Computed binder redesign against the FlgD Ig-like domain-containing protein

The target is the FlgD Ig-like domain-containing protein from a Verrucomicrobiota bacterium, and the binder is a 90-residue minibinder.

Target sequence: MRISFVPPPLEGTISLGIYDNTGKLVRVLHQEAKLNEFAIGADALVTQWDGKNDEDEDLPAGKYHAHGYLVGPLKVDDLGQASAAAIENNAARTAKVRLVPNPLRNDKRSIVDIGIGFDSDGSYLKTSDELPLVTVSETPNLIRAGIAKKSENAVGVWQDDGTTVHQFRVSNVDKMMAFDCGEFELK

Starting binder, the first reference: SNFRRLFEEFLRILRILYAIIVEMIENGDGEGREELEDAKMYLEMAIELTRRLLEKIDNGEDDEKENRIYTVIFRVVIREARRLIYELSQ

Folding the sequences together gives this model.
Amino acid sequence: MRISFVPPPLEGTISLGIYDNTGKLVRVLHQEAKLNEFAIGADALVTQWDGKNDEDEDLPAGKYHAHGYLVGPLKVDDLGQASAAAIENNAARTAKVRLVPNPLRNDKRSIVDIGIGFDSDGSYLKTSDELPLVTVSETPNLIRAGIAKKSENAVGVWQDDGTTVHQFRVSNVDKMMAFDCGEFELK
Amino acid sequence: SNFRRLFEEFLRILRILYAIIVEMIENGDGEGREELEDAKMYLEMAIELTRRLLEKIDNGEDDEKENRIYTVIFRVVIREARRLIYELSQ
């Protein structure tokens, strides 16, 4: 399935997801992708979706929606060790962050809820619907993480590797723009 | 060299369209004001990006495929700005 989109005129990376008709993320098609990873169409960038979820399983017939984010260059500052109380107070939370307005008017979202995710390879900012946006750290085997809003353009992130809690300040979080790639009928 | 000339031409066109949009905002009766303000912002972003890309070319830091992608983006920005100007003028 061919997906075409025009990213906004900003530098950054692209995270793009496929969503079912209930708004659930079913496929991370691109995560933190550079622009040069996309094919060039006549008046658009082009990518493809094979109709499968993240576990390489065929999805049922129905309507699906593609949308994503252009994420501008973030700044991640390692602030060192933090107390366990700090991460407990901010675990499983989100921070509301203002989006750069999309002048193409194909996406009217003005705010995004950002959480913190982690896996065996590190931690990353994500949307509340689980789309990974940008890497925060490459610390392996994290067991928990937390997030809190620090300012209009920054969030605090805490992570625990089972030994210590580390904290980061992630700045320029207000330099993201949402975009819409349209709806698709899977048969 | 080809992309330098191309981006200089895009910058020139973007600035002309920007000036027209600003004039329409200042002299308009409020019709289409939201669309004009959105186009103004889009042109401001495109102008700033074009300037940075020219700096990358001058420093030998540009990438050919990225330059071709940005060319697509700029053509779309210019087309949409022209469409809006035409529609709101007549």
């Amino acid at each position: 399935m061919r997906i075409s989109f025009v990213p906004p005129p900003l530098e950054g990376t692209i995270s793009l997801g496929i969503y079912d008709n209930t708004g659930k993320l079913v496929r991370v098609l691109h995560q933190e992708a550079k622009l040069n990873e996309f094919a060039i169409g006549a008046d658009a960038l082009v990518t493809q979706w094979d109709g499968k979820n993240d576990e390489d399983e065929d999805l049922p017939a129905g309507k699906y929606h593609a949308h994503g984010y252009l994420v501008g260059p973030l700044k991640v500052d390692d602030l060192g060790q933090a107390s366990a109380a700090a991460i407990e107070n901010n675990a499983a939370r989100t921070a509301k962050v203002r989006l750069v307005p999309n002048p193409l008017r194909n996406d009217k979202r003005s705010i995004v809820d950002i959480g913190i995710g982690f896996d065996s390879d590190g931690s990353y900012l994500k949307t509340s619907d689980e789309l990974p946006l940008v890497t925060v750290s490459e610390t392996p085997n994290l067991i928990r993480a937390g997030i809190a809003k620090k300012s209009e353009n920054a969030v605090g992130v805490w992570q625990d590797d089972g030994t210590t809690v580390h904290q980061f300040r992630v700045s320029n979080v207000d330099k993201m723009m949402a975009f819409d790639c349209g709806e698709f009928e899977l048969k | 060299s080809n992309f330098r000339r191309l981006f200089e031409e895009f910058l020139r066109i973007l600035r002309i369209l920007y000036a027209i949009i600003v004039e329409m905002i200042e002299n308009g009766d409020g019709e289409g004001r939201e669309e004009l303000e959105d186009a103004k912002m889009y042109l401001e972003m495109a102008i700033e990006l074009t300037r940075r890309l020219l700096e990358k070319i001058d420093n030998g830091e540009d990438d050919e495929k990225e330059n071709r992608i940005y060319t697509v983006i700029f053509r779309v920005v210019i087309r949409e700005a022209r469409r809006l100007i035409y529609e709101l003028s007549q």

Every structure and every outcome below was computed, so each result is a predicted change in binding and not a measured one.

Step 1. Two mutations on binder helix 2 were combined, Y to I at position 42 and L to F at position 49. The pair was inferior by the score, and the starting design remained the reference. In the reference, Y42 packed against target residues P9, P103 and L104; I42 kept the two prolines but lost L104. F49 held the contacts of L49 with P9 and E11 and added L10. The added contact did not offset the predicted loss. One possible reason is that isoleucine lacks the hydroxyl of tyrosine, although the pairing leaves the two mutations unseparated.

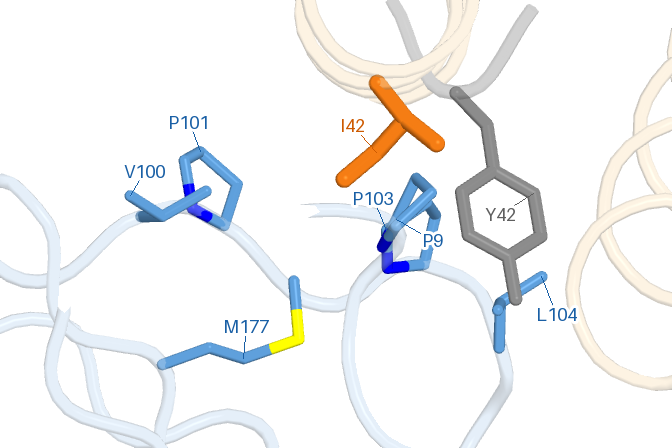
Close-up of Y42I, with the old side chain in gray, the new one in orange and target residues P9, V100, P101, P103, L104 and M177 in blue. Each close-up shows one of several predicted models, with close polar atoms joined by dashes; the discussion ignores those that don't recur across predictions.

Step 2. On helix 3, I was changed to A at position 69 and V to S at position 76. Together they are expected to enhance affinity, and the double mutant became the reference. A69 still touched target residues L35, I40 and L45, as I69 had, but with a much smaller side chain. V76 had packed on V6 and D43, whereas S76 made only marginal contact with V6. A plausible inference is that the small alanine fits this patch with less crowding. How much each mutation contributed is unknown.

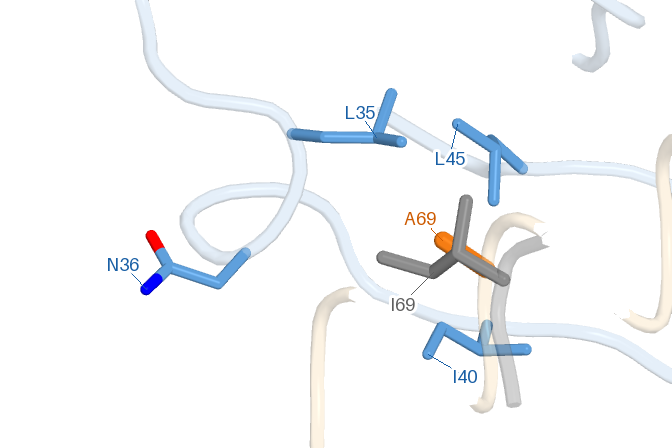
Close-up of I69A, with target residues L35, N36, I40 and L45 drawn.

Step 3. R to I at position 52 on helix 2 was tried with K to L at position 65, near the start of helix 3. The score was essentially unchanged, and the reference was kept. R52 had formed a salt bridge with target E11, which I52 could only graze. K65 had hydrogen-bonded to the backbone of N36 and F38 while packing on N36 and I40; L65 kept only the packing on N36. Losing these polar contacts carried little predicted net cost, perhaps because a charged side chain gives up water in order to make them.

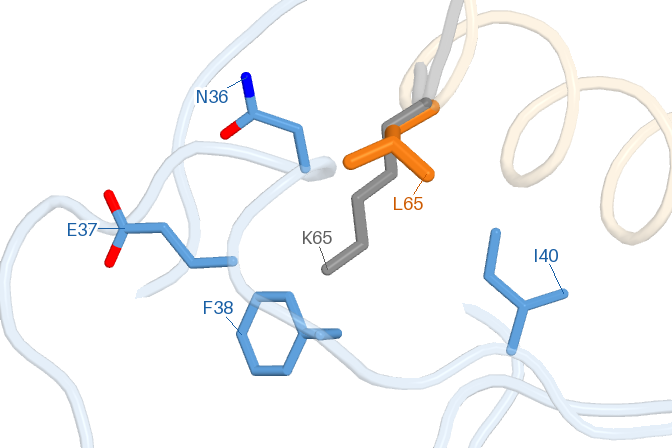
Close-up of K65L, with target residues N36, E37, F38 and I40 drawn.

Step 4. Y to F at position 42 was paired with A to Y at position 69. This combination was far inferior by the score, so the reference stood. F42 retained P8, P9 and L104, lost P103 and gained M177. Y69 reached more of the target than A69 did, adding N36 and F38 to its packing and a hydrogen bond to the F38 backbone. Meanwhile, K65 lost its own bond to that backbone and its packing on I40, and E66 lost N36. The large tyrosine probably displaced its neighbors, but the missing hydroxyl at position 42 may also have mattered.

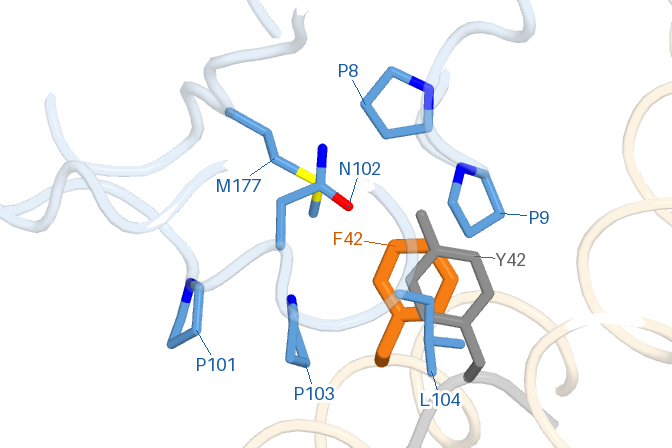
Close-up of Y42F, with target residues P8, P9, P101, N102, P103, L104 and M177 drawn.

Step 5. The mutations here were A to F at position 46 on helix 2 and E to S at position 66 on helix 3. A large reduction in affinity is expected from the pair, which was not carried forward. Both A46 and F46 packed on target P9, so the contact itself did not change. E66 had packed on N36, while S66 came only marginally close to L35 and N36. The bulk of phenylalanine where alanine had sat close to P9 is a likely source of strain, though the shorter serine could have contributed.

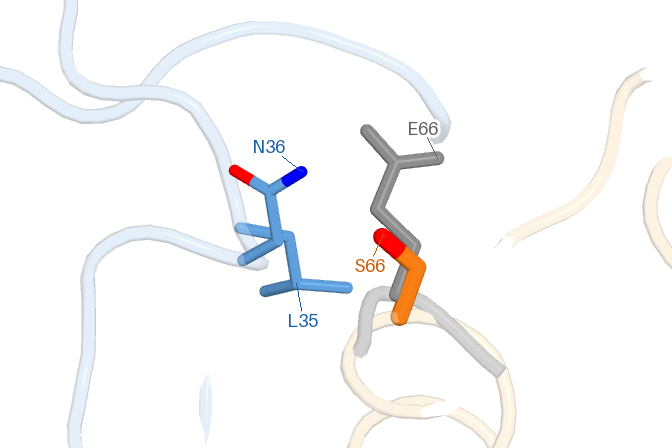
Close-up of E66S, with target residues L35 and N36 drawn.

Step 6. Helix 3 received Y to R at position 70 and S to G at position 76. The result was inferior by the score, leaving the reference as it was. R70 kept the packing of Y70 on target L35 and added a hydrogen bond to the backbone of L10. G76, like S76, only grazed V6. Elsewhere, K65 lost its hydrogen bond to the F38 backbone and E66 its contact with N36. Exchanging an aromatic ring for a charged group beside a leucine may explain part of the loss, but glycine can also loosen a helix.

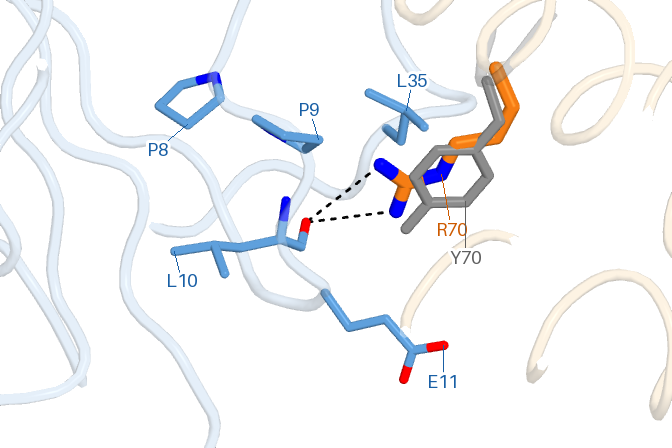
Close-up of Y70R, with target residues P8, P9, L10, E11 and L35 drawn.

Step 7. A to G at position 19 on helix 1 was combined with K to E at position 65. No meaningful change in affinity is expected, and neither mutation was adopted. Residue 19 had no steady contact with the target before or after. E65 kept the packing on N36 but lost the contact with I40 and the hydrogen bonds that K65 had made to the backbone of N36 and F38. As with leucine at this position, those bonds seem to add little net benefit in the model.

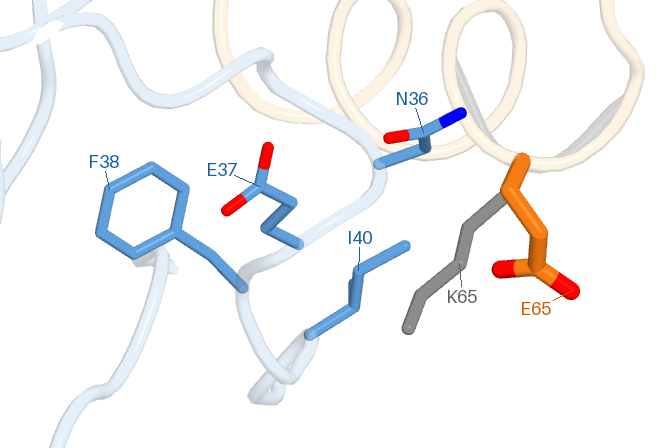
Close-up of K65E, with target residues N36, E37, F38 and I40 drawn.

Step 8. Y to L at position 42 was tested alongside V to Y at position 72 on helix 3. By the score the double mutant was far inferior, and the reference did not change. L42 kept P9, P103 and L104 but lost P8. V72 had packed on D43 and A44; Y72 gave up A44, packed on I40, A42 and D43, and hydrogen-bonded to the G41 backbone. New contacts again failed to bring a predicted gain. Tyrosine may be too large for the place valine occupied, while leucine, like isoleucine and phenylalanine before it, lacks the hydroxyl of Y42.

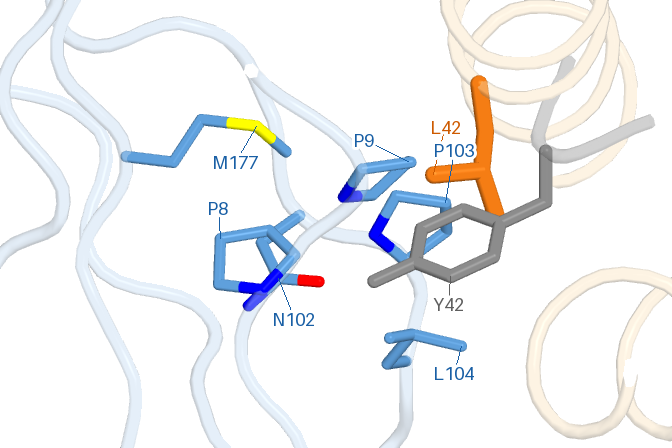
Close-up of Y42L, with target residues P8, P9, N102, P103, L104 and M177 drawn.

Step 9. E to R at position 35 on helix 2 accompanied I to V at position 73 on helix 3. The two left the score nearly level, and the reference was retained. Residue 35 made no steady contact with the target in either form, despite its reversed charge. V73 packed on P7 and P9 just as I73 had. Valine is only slightly smaller and equally nonpolar, which fits the flat outcome.

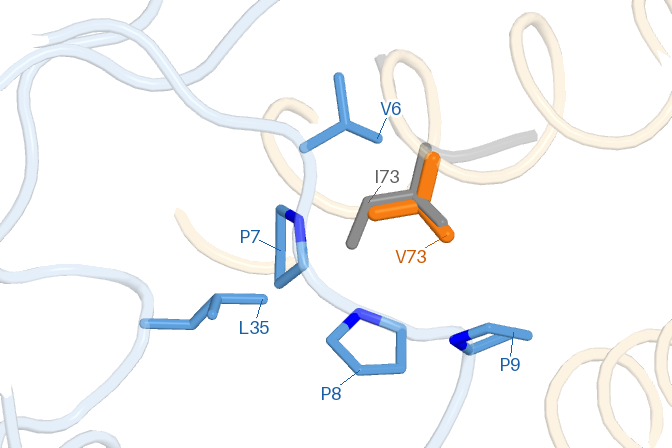
Close-up of I73V, with target residues V6, P7, P8, P9 and L35 drawn.

Step 10. Helix 3 carried E to Q at position 66 and V to A at position 77. Predicted affinity stayed about the same, so the reference was left in place. Q66 made only marginal contact with L35 and N36, where E66 had packed on N36. A77 gave up the packing of V77 on P9 and merely grazed L104, while the neighboring F74 picked up P9. That replacement contact may have compensated for the smaller alanine.

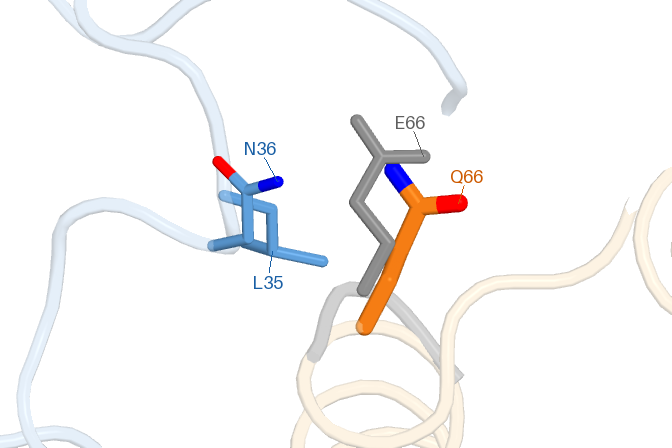
Close-up of E66Q, with target residues L35 and N36 drawn.

Step 11. On helix 2, E was changed to I at position 34 and A to M at position 46. The pair is expected to reduce affinity, and it was set aside. Residue 34 had no steady target contact in either form. M46 still packed on P9, as A46 had. Size at position 46 is again a reasonable suspect, since methionine is much longer than alanine, although the exposed isoleucine cannot be excluded.

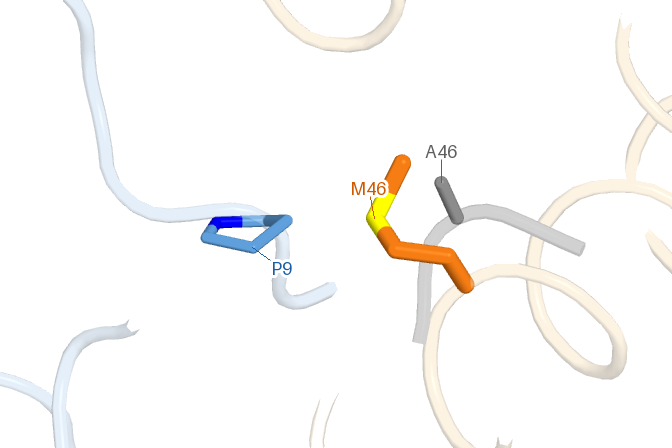
Close-up of A46M, with target residue P9 drawn.

Step 12. Near the end of helix 3, E became N at position 80 and R became A at position 83. This double mutant was superior by the score and replaced the reference, so it was carried forward with A69 and S76. None of the old or new side chains at these two positions steadily touched the target. Elsewhere, M45 gained packing on M177 and E66 lost N36. These small shifts do not explain the predicted gain.

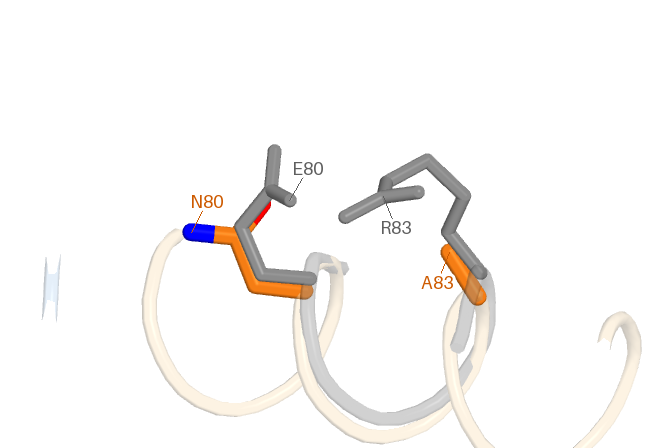
Close-up of E80N and R83A, with no target residue close enough to be drawn.

Step 13. R to H at position 52 was joined with S to L at position 76. Measured against the updated reference, the combination was inferior by the score and was not kept. H52 replaced the salt bridge of R52 with a hydrogen bond to E11. L76 packed on V6, which S76 had only grazed, but V77 lost P9. The bulky, nonpolar leucine may suit position 76 less well than serine, though the contacts do not settle which mutation was responsible.

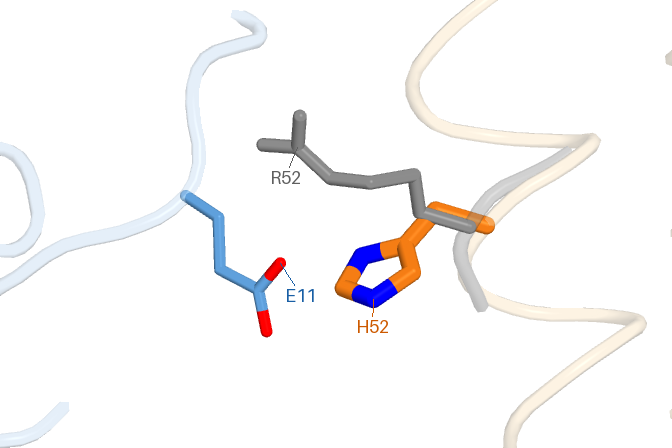
Close-up of R52H, with target residue E11 drawn.

Step 14. E to L at position 37 on helix 2 was paired with V to I at position 72. The outcome was neutral by the score, and the reference persisted. Residue 37 had no steady target contact before or after. I72 packed on D43 and A44 exactly as V72 had, consistent with a modest increase in size and no change in polarity.

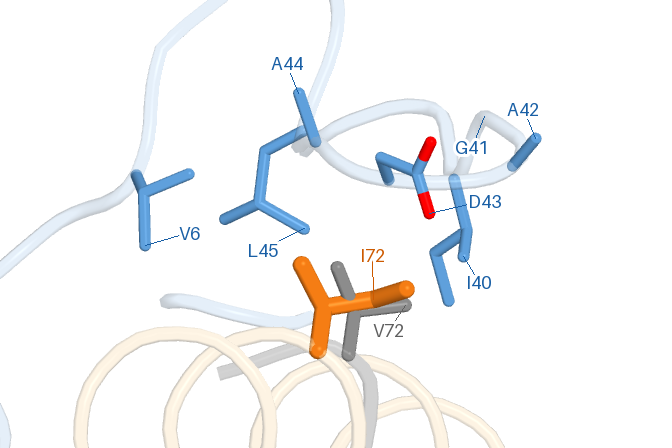
Close-up of V72I, with target residues V6, I40, G41, A42, D43, A44 and L45 drawn.

Step 15. E to Q at position 34 came with A to H at position 46. Affinity is expected to fall, and the reference was not replaced. Residue 34 again made no steady contact, and H46 packed on P9 as A46 had. On helix 3, A69 lost L35 and L45 while gaining I40, V72 also gained I40, and I73 lost P9. The larger histidine may have disturbed the packing between binder and target.

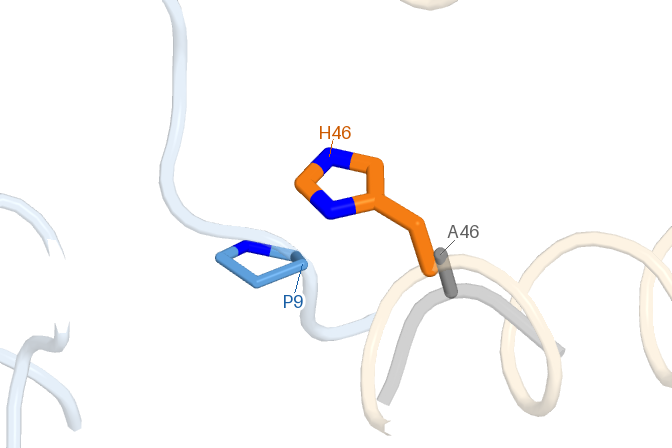
Close-up of A46H, with target residue P9 drawn.

The overall best design was the one from step 12, which differs from the start by I69A, V76S, E80N and R83A and is predicted to bind better than it.

Final binder: SNFRRLFEEFLRILRILYAIIVEMIENGDGEGREELEDAKMYLEMAIELTRRLLEKIDNGEDDEKENRAYTVIFRSVIRNARALIYELSQ

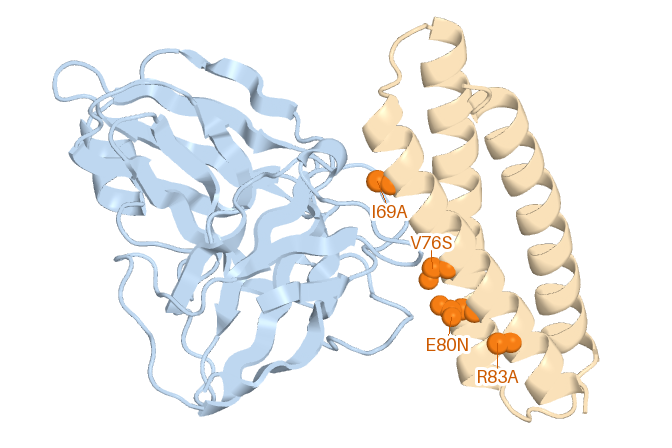
The whole final complex, with the target in pale blue, the binder in pale orange and the side chains that differ from the start as orange spheres.

The predictions favor a binder that presents two helices to this target. Helix 2 covers the proline-rich loops, with Y42 on P8, P9 and P103, M41 on P101 and P103, and M45 and L49 reaching P9 and L10. Helix 3 covers the stretch from L35 to A44, while I73 and V77 pack on the prolines near V6.

Tyrosine is the favored choice at position 42: isoleucine, phenylalanine and leucine all appeared in losing pairs, although none was tested alone. Position 46 should stay small, since phenylalanine, methionine and histidine each kept the P9 contact yet accompanied a predicted loss. Alanine is also favored at 69, where tyrosine came with a large loss. At 72, valine and isoleucine appear interchangeable, while tyrosine is best avoided. Serine at 76 was part of a predicted gain, whereas glycine and leucine there were parts of losses.

Polar contacts at the edge look less decisive. Position 65 tolerated leucine and glutamate, and the salt bridge from R52 to E11 could be lost without a clear predicted penalty. Glutamine was tolerated at 66, leaving the role of serine there unresolved. The gain from N80 and A83 shows that residues away from the interface can also matter to the prediction, for reasons the contacts do not reveal. Above all, more contacts did not reliably mean a better design: side chains that fit were favored over larger ones that touched more.